# Shaping a minibinder for a DUF721 domain-containing protein

Target, a DUF721 domain-containing protein from Bacteroidota: MNEFSRTNEKKISQVFHELLRAYGISRQYDEYRLKSEWENVVGKSIAEQTLSLVIEKEVLFVKLKSPSLRQELAYAKTRLMNALNKSVGKELIREIVFN

Starting design, a minibinder of 87 residues: MTKEERIKYIRKLILEVIRVLAEILGKKPGPPEPEILELIESDDLDDEVKKKIKKLAKEANDKESPEGKFDVLLKLLDELMKELDEQ

The site was a mostly helical stretch of the target, with a loop at G24. Before the loop, the target presented I12, F16, L19, L20 and Y23, a largely hydrophobic surface bordered by S13 and H17. After it came I25, Q28, Y29, Y32 and R33, a mix of aliphatic, aromatic and polar side chains. All structures and effects on binding described here were computed, not measured.

The starting binder engaged the site mainly through helices 1 and 4. On helix 1, R11, I14 and L15 gathered around target F16, I18 lay against target L19, L20 and Y23, and L21 met target I25. On helix 4, L74, L77 and D78 surrounded target Y29, while M81 and L84 reached target F16. Each mutant was made from the running best and compared with it.

## 1. R19->K

With R19->K, the mutant was expected to bind about as well as the starting design, which remained the running best. Neither arginine nor lysine at this helix 1 position made a lasting contact with the target, and the positive charge was preserved. Binder L25 came to rest against target I25, with no evident benefit.

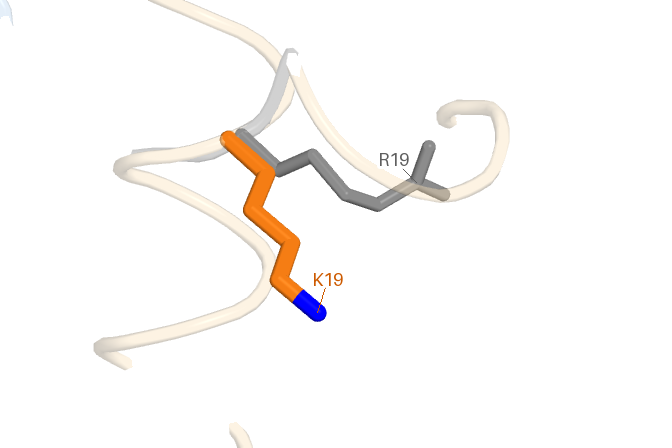
R19->K, with the old side chain in gray and the new in orange; target residues are blue in close-ups, but none was near enough to draw here. These views use one predicted model apiece and draw its polar contacts as dashes; the text counts only contacts that most of the models share.

## 2. I14->Y

I14->Y was expected to make a weaker binder and was dropped. The isoleucine on helix 1 had rested against target F16, whereas the tyrosine mutant could not be placed reliably on the target. An aromatic neighbor does not always call for another ring: the space probably suited a compact aliphatic side chain better than a bulky one tipped with a hydroxyl.

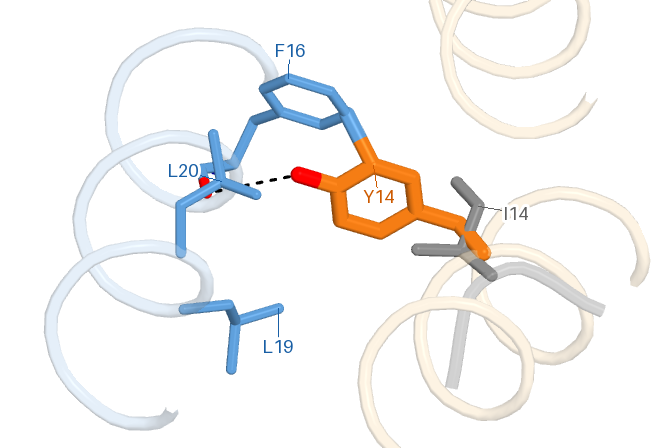
I14->Y beside target F16, L19 and L20.

## 3. L25->K

The L25->K mutant was expected to be a much stronger binder, and it became the running best. The leucine on helix 1 had only grazed target G24, I25 and Q28. Lysine settled against target I25, as did binder F70. The methylene chain of lysine can cover a hydrophobic neighbor while its charged tip stays in water, which may have suited this partly polar patch.

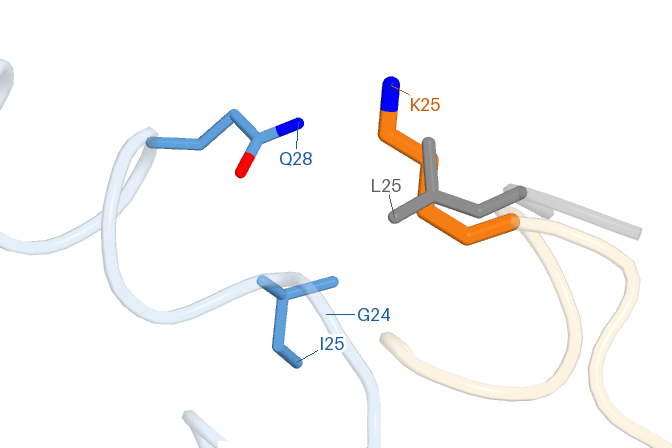
L25->K with target G24, I25 and Q28.

## 4. M81->Y

A much weaker binder was expected from M81->Y, so the mutant was set aside. Methionine on helix 4 had touched target F16 and H17, while tyrosine touched target S13 and F16. Elsewhere, binder I18 lost target L19 and binder L84 lost target F16. In this background, the rigid ring may have disturbed packing that the flexible methionine had allowed.

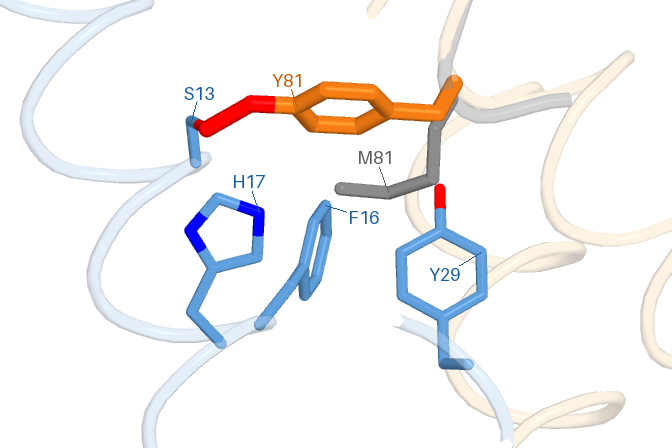
M81->Y among target S13, F16, H17 and Y29.

## 5. I18->Y, L74->R, L84->D and D85->T

Together, I18->Y, L74->R, L84->D and D85->T were expected to give a far weaker binder, and none was kept. Binder I18 had nestled among target F16, L19, L20 and Y23. On helix 4, L74 had met target Q28, Y29 and Y32, L84 had met target F16, and D85 had just brushed target S13. No dependable arrangement emerged for the mutant. Adding bulk and charge at hydrophobic contacts was a plausible cause, but the individual effects could not be separated.

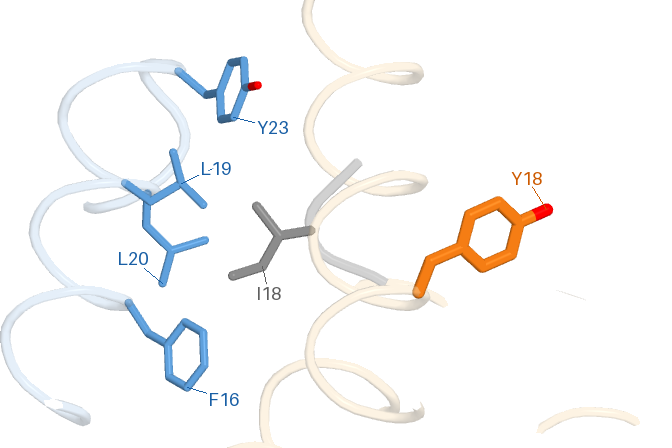
I18->Y laid onto the earlier design's pose, with target F16, L19, L20 and Y23.

## 6. L77->I

L77->I yielded what was expected to be a much weaker binder, and leucine stayed. From helix 4 it had contacted target L20 and Y29, but with isoleucine the binder's placement became uncertain. The two side chains are isomers, so shape was the likely issue. Isoleucine branches closer to the backbone, fills space differently and is somewhat less favorable in a helix.

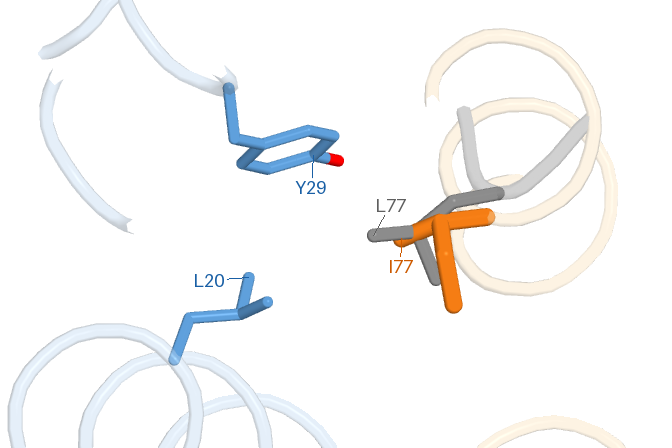
L77->I next to target L20 and Y29.

## 7. L74->F

The mutant carrying L74->F was expected to be a weaker binder and was not retained. Phenylalanine on helix 4 kept the leucine's partners, target Q28, Y29 and Y32. However, binder F70, one turn away, lost its contacts with target I25 and Q28. The larger ring may have held its own place at its neighbor's expense.

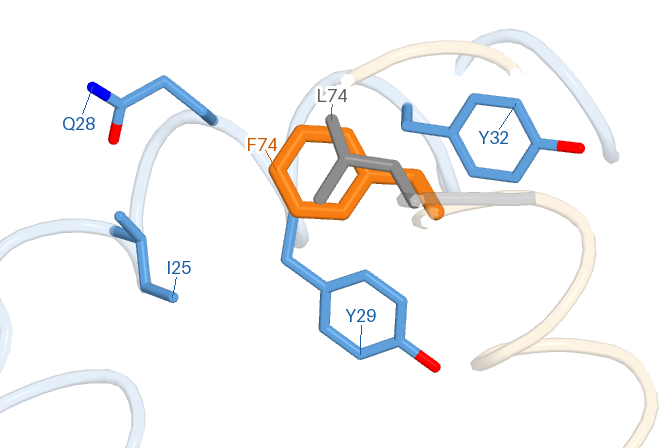
L74->F with target I25, Q28, Y29 and Y32.

## 8. K27->G, M81->Y and K82->Q

Combining K27->G, M81->Y and K82->Q was expected to produce a stronger binder, and all three entered the running best. In the binder's loop, glycine gave up the contact that K27 had made with target Y23. On helix 4, Y81 lay against target S13 and F16 and hydrogen-bonded to that serine, where methionine had met target F16 and H17. Q82 skimmed target R33, whereas K82 had had no regular partner.

The binder also shifted on the target. Its K25 left target I25 for Q28 and formed a hydrogen bond to the backbone of target G24. Binder I18 gained target I25, and both R11 and I18 of the binder lost target F16. Since M81->Y alone had fared badly, the accompanying mutations may have permitted a pose that accommodated the ring, though neither was tested separately.

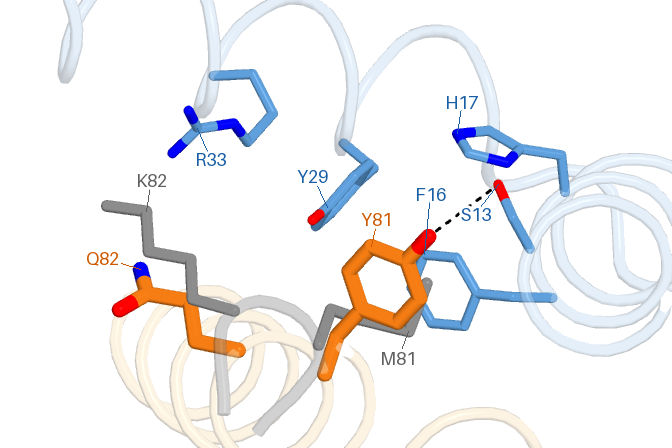
M81->Y and K82->Q with target S13, F16, H17, Y29 and R33.

## 9. L15->V, I18->L, L77->R and D78->N

The set L15->V, I18->L, L77->R and D78->N was expected to make a far weaker binder and was discarded. On helix 1, L15 had touched target Y23, and I18 had met target L19, L20, Y23 and I25. On helix 4, L77 had lain against target F16 and Y29, while D78 had made a hydrogen bond to target Y29 and a salt bridge with target R33. The mutant had no trustworthy pose. Putting a charge among the aromatic rings and removing the salt bridge may both have contributed.

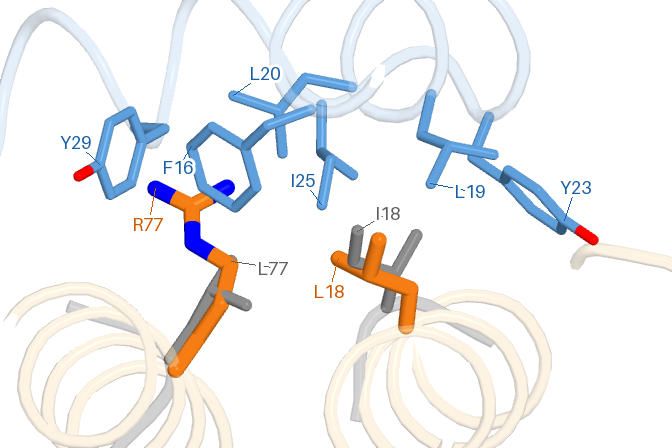
I18->L and L77->R laid onto the earlier design's pose, with target F16, L19, L20, Y23, I25 and Y29.

## 10. K3->R, G68->K, D78->H and L80->A

After K3->R, G68->K, D78->H and L80->A, the design was expected to be a weaker binder, so the running best stood. Of these binder positions, only 78 engaged the target. Histidine there preserved the hydrogen bond to target Y29 and the packing against target Y29 and Y32, but lost the salt bridge with target R33. The missing negative charge was a reasonable explanation, although the other mutations could have affected the binder's own fold.

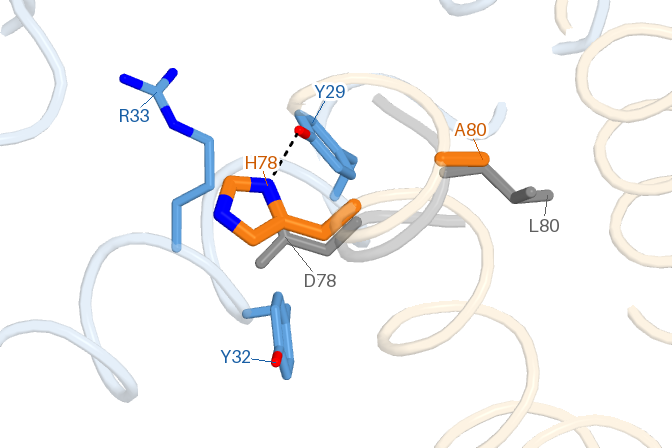
D78->H and L80->A with target Y29, Y32 and R33.

## 11. K25->T

A weaker binder was expected from K25->T, and lysine was retained. It had hydrogen-bonded to the backbone of target G24 and leaned on target Q28, while threonine made only glancing contact with target I25 and Q28. The short, branched side chain probably lacked the necessary reach. Farther away, binder Y81 lost its hydrogen bond to target S13, and binder R11 picked up target F4.

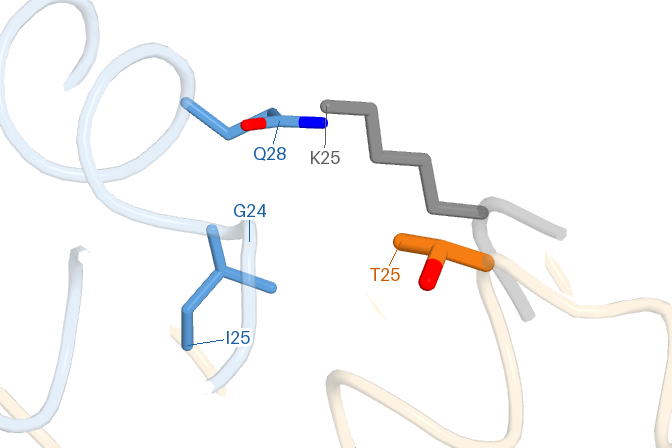
K25->T near target G24, I25 and Q28.

## 12. L21->S, K75->I and Y81->F

With L21->S, K75->I and Y81->F, the mutant was expected to be a much weaker binder and went no further. Binder L21 had covered target I25, K75 had lain along target Y32, and Y81 had met target S13 and F16. The new complex was too uncertain for its contacts to be read. Serine offered little hydrophobic surface and phenylalanine lacked the hydrogen-bonding hydroxyl, but no single mutation could be blamed.

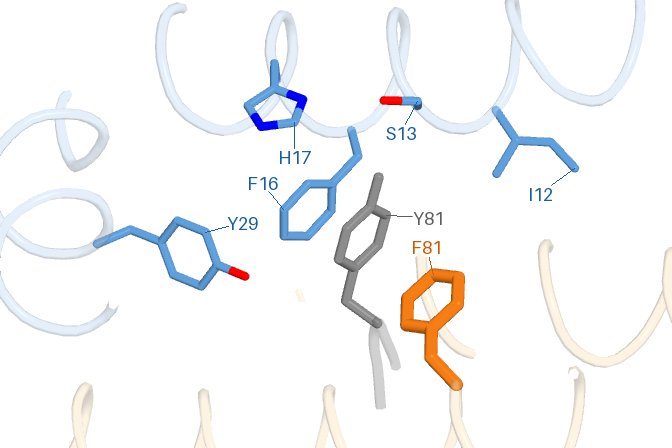
Y81->F laid onto the earlier design's pose, with target I12, S13, F16, H17 and Y29.

## 13. R19->K, D43->N, E79->A and D85->E

R19->K, D43->N, E79->A and D85->E together were expected to make a stronger binder, and this mutant became the running best. Binder K19 rested on target Y23, just as R19 had by this stage. Binder positions 43, in a loop, and 79, on helix 4, stayed clear of the target, and the longer E85 only just reached target S13.

These contacts did not explain the gain. Binder Y81 even lost its hydrogen bond to target S13, which suggested that this bond was dispensable.

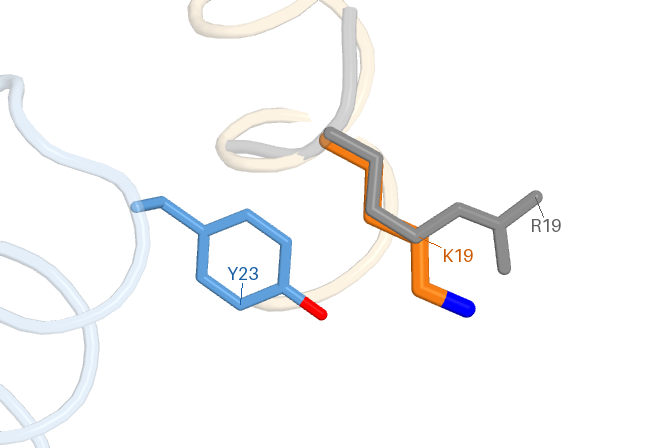
R19->K beside target Y23.

## 14. L21->A, K25->P, L84->V and E85->Y

A far weaker binder was expected when L21->A, K25->P, L84->V and E85->Y were combined, and they were rejected. Binder L21 had contacted target I25, K25 had engaged target G24 and Q28, L84 had met target I12, and E85 had grazed target S13. No convincing placement was found for the mutant. Proline cannot reproduce lysine's side-chain hydrogen bond and may have distorted helix 1, while shortening both leucines probably weakened the packing.

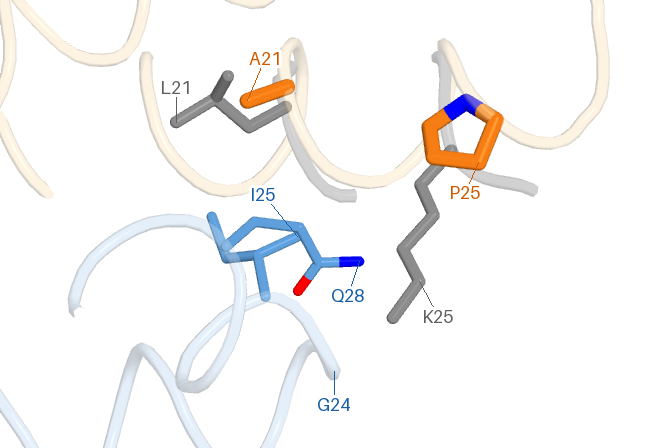
K25->P and L21->A with target G24, I25 and Q28.

## 15. I10->L, E16->Q and K51->R

I10->L, E16->Q and K51->R left the expected binding essentially unchanged and were not carried forward. Binder positions 10 and 16 on helix 1, and 51 on helix 3, made no persistent contact with the target before or after. Conservative changes at these positions appeared to be tolerated.

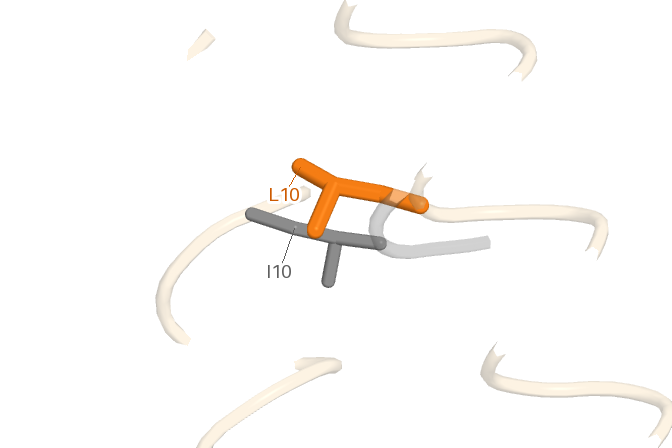
I10->L, with no target residue close enough to draw.

## 16. L21->A, I53->V and L80->A

The mutant with L21->A, I53->V and L80->A was expected to be a much weaker binder and was dropped. Binder L21 had sat against target I25, which alanine scarcely reached. Binder positions 53 on helix 3 and 80 on helix 4 had no regular target partner in either form. Poorer cover of target I25 was the visible candidate for the decline, but trimming three hydrophobic side chains might also have loosened the binder itself.

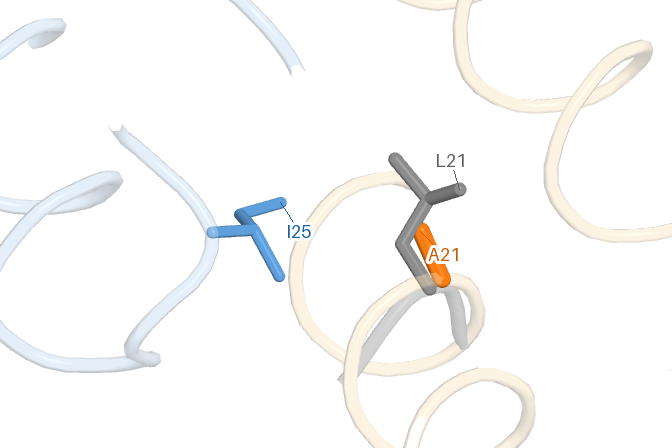
L21->A next to target I25.

## 17. R11->K, L21->Y and L84->S

R11->K, L21->Y and L84->S were expected to result in a far weaker binder, leaving the running best in place. Binder L21 had met target I25, and binder L84 had met target I12, which R11 touched only lightly. The mutant could not be positioned with confidence. Tyrosine may have been too bulky and serine too small and polar to stand in for the leucines, though their effects were not isolated.

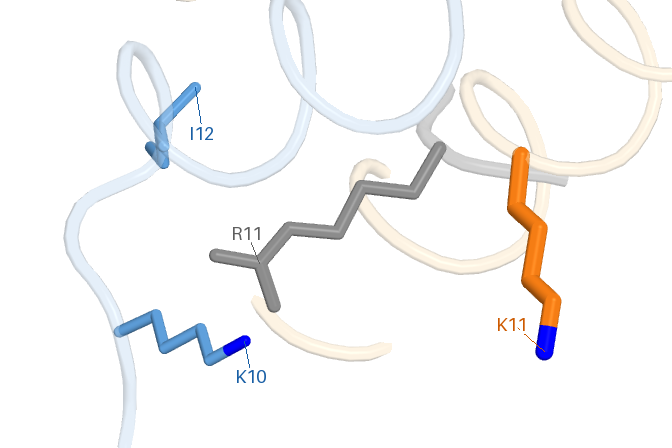
R11->K laid onto the earlier design's pose, with target K10 and I12.

## The final design

The overall best was mutant 13: MTKEERIKYIRKLILEVIKVLAEIKGGKPGPPEPEILELIESNDLDDEVKKKIKKLAKEANDKESPEGKFDVLLKLLDALYQELEEQ

It carried R19->K, L25->K, K27->G, D43->N, E79->A, M81->Y, K82->Q and D85->E. Its interface was predicted with confidence, and it was expected to be a much stronger binder than the starting design.

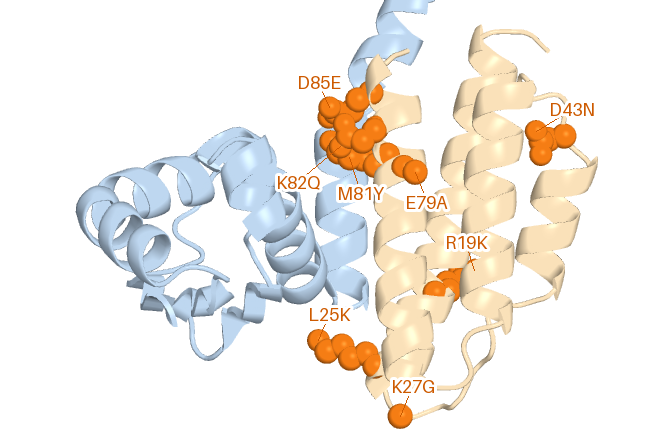
The whole final complex, with the target in pale blue, the binder in pale orange and the side chains that differ from the start as orange spheres.

## What the predictions favored

On binder helix 1, the predictions favored aliphatic side chains along the target's hydrophobic surface: I14 against target F16, L15 and A22 against target Y23, I18 among target L19, L20, Y23 and I25, and L21 against target I25. At binder position 25 they preferred lysine to leucine or threonine, and its long side chain ended up engaging target Q28 and the backbone of target G24.

On helix 4, they favored leucine at 74 against target Q28, Y29 and Y32, at 77 against target F16, and at 84 against target I12. Binder F70 and K75 added cover for target Q28 and Y32, respectively. Aspartate at 78 suited target Y29 and R33, offering both a hydrogen-bond acceptor and a negative charge. Tyrosine at 81, against target S13 and F16, was favored only in company with other mutations.

Single mutations argued against tyrosine at binder position 14, phenylalanine at 74 and even isoleucine at 77. Less directly, combined mutations argued against shrinking or enlarging binder L21, removing the charge of D78, placing proline at 25, or putting charged or small polar residues where the interface leucines sat.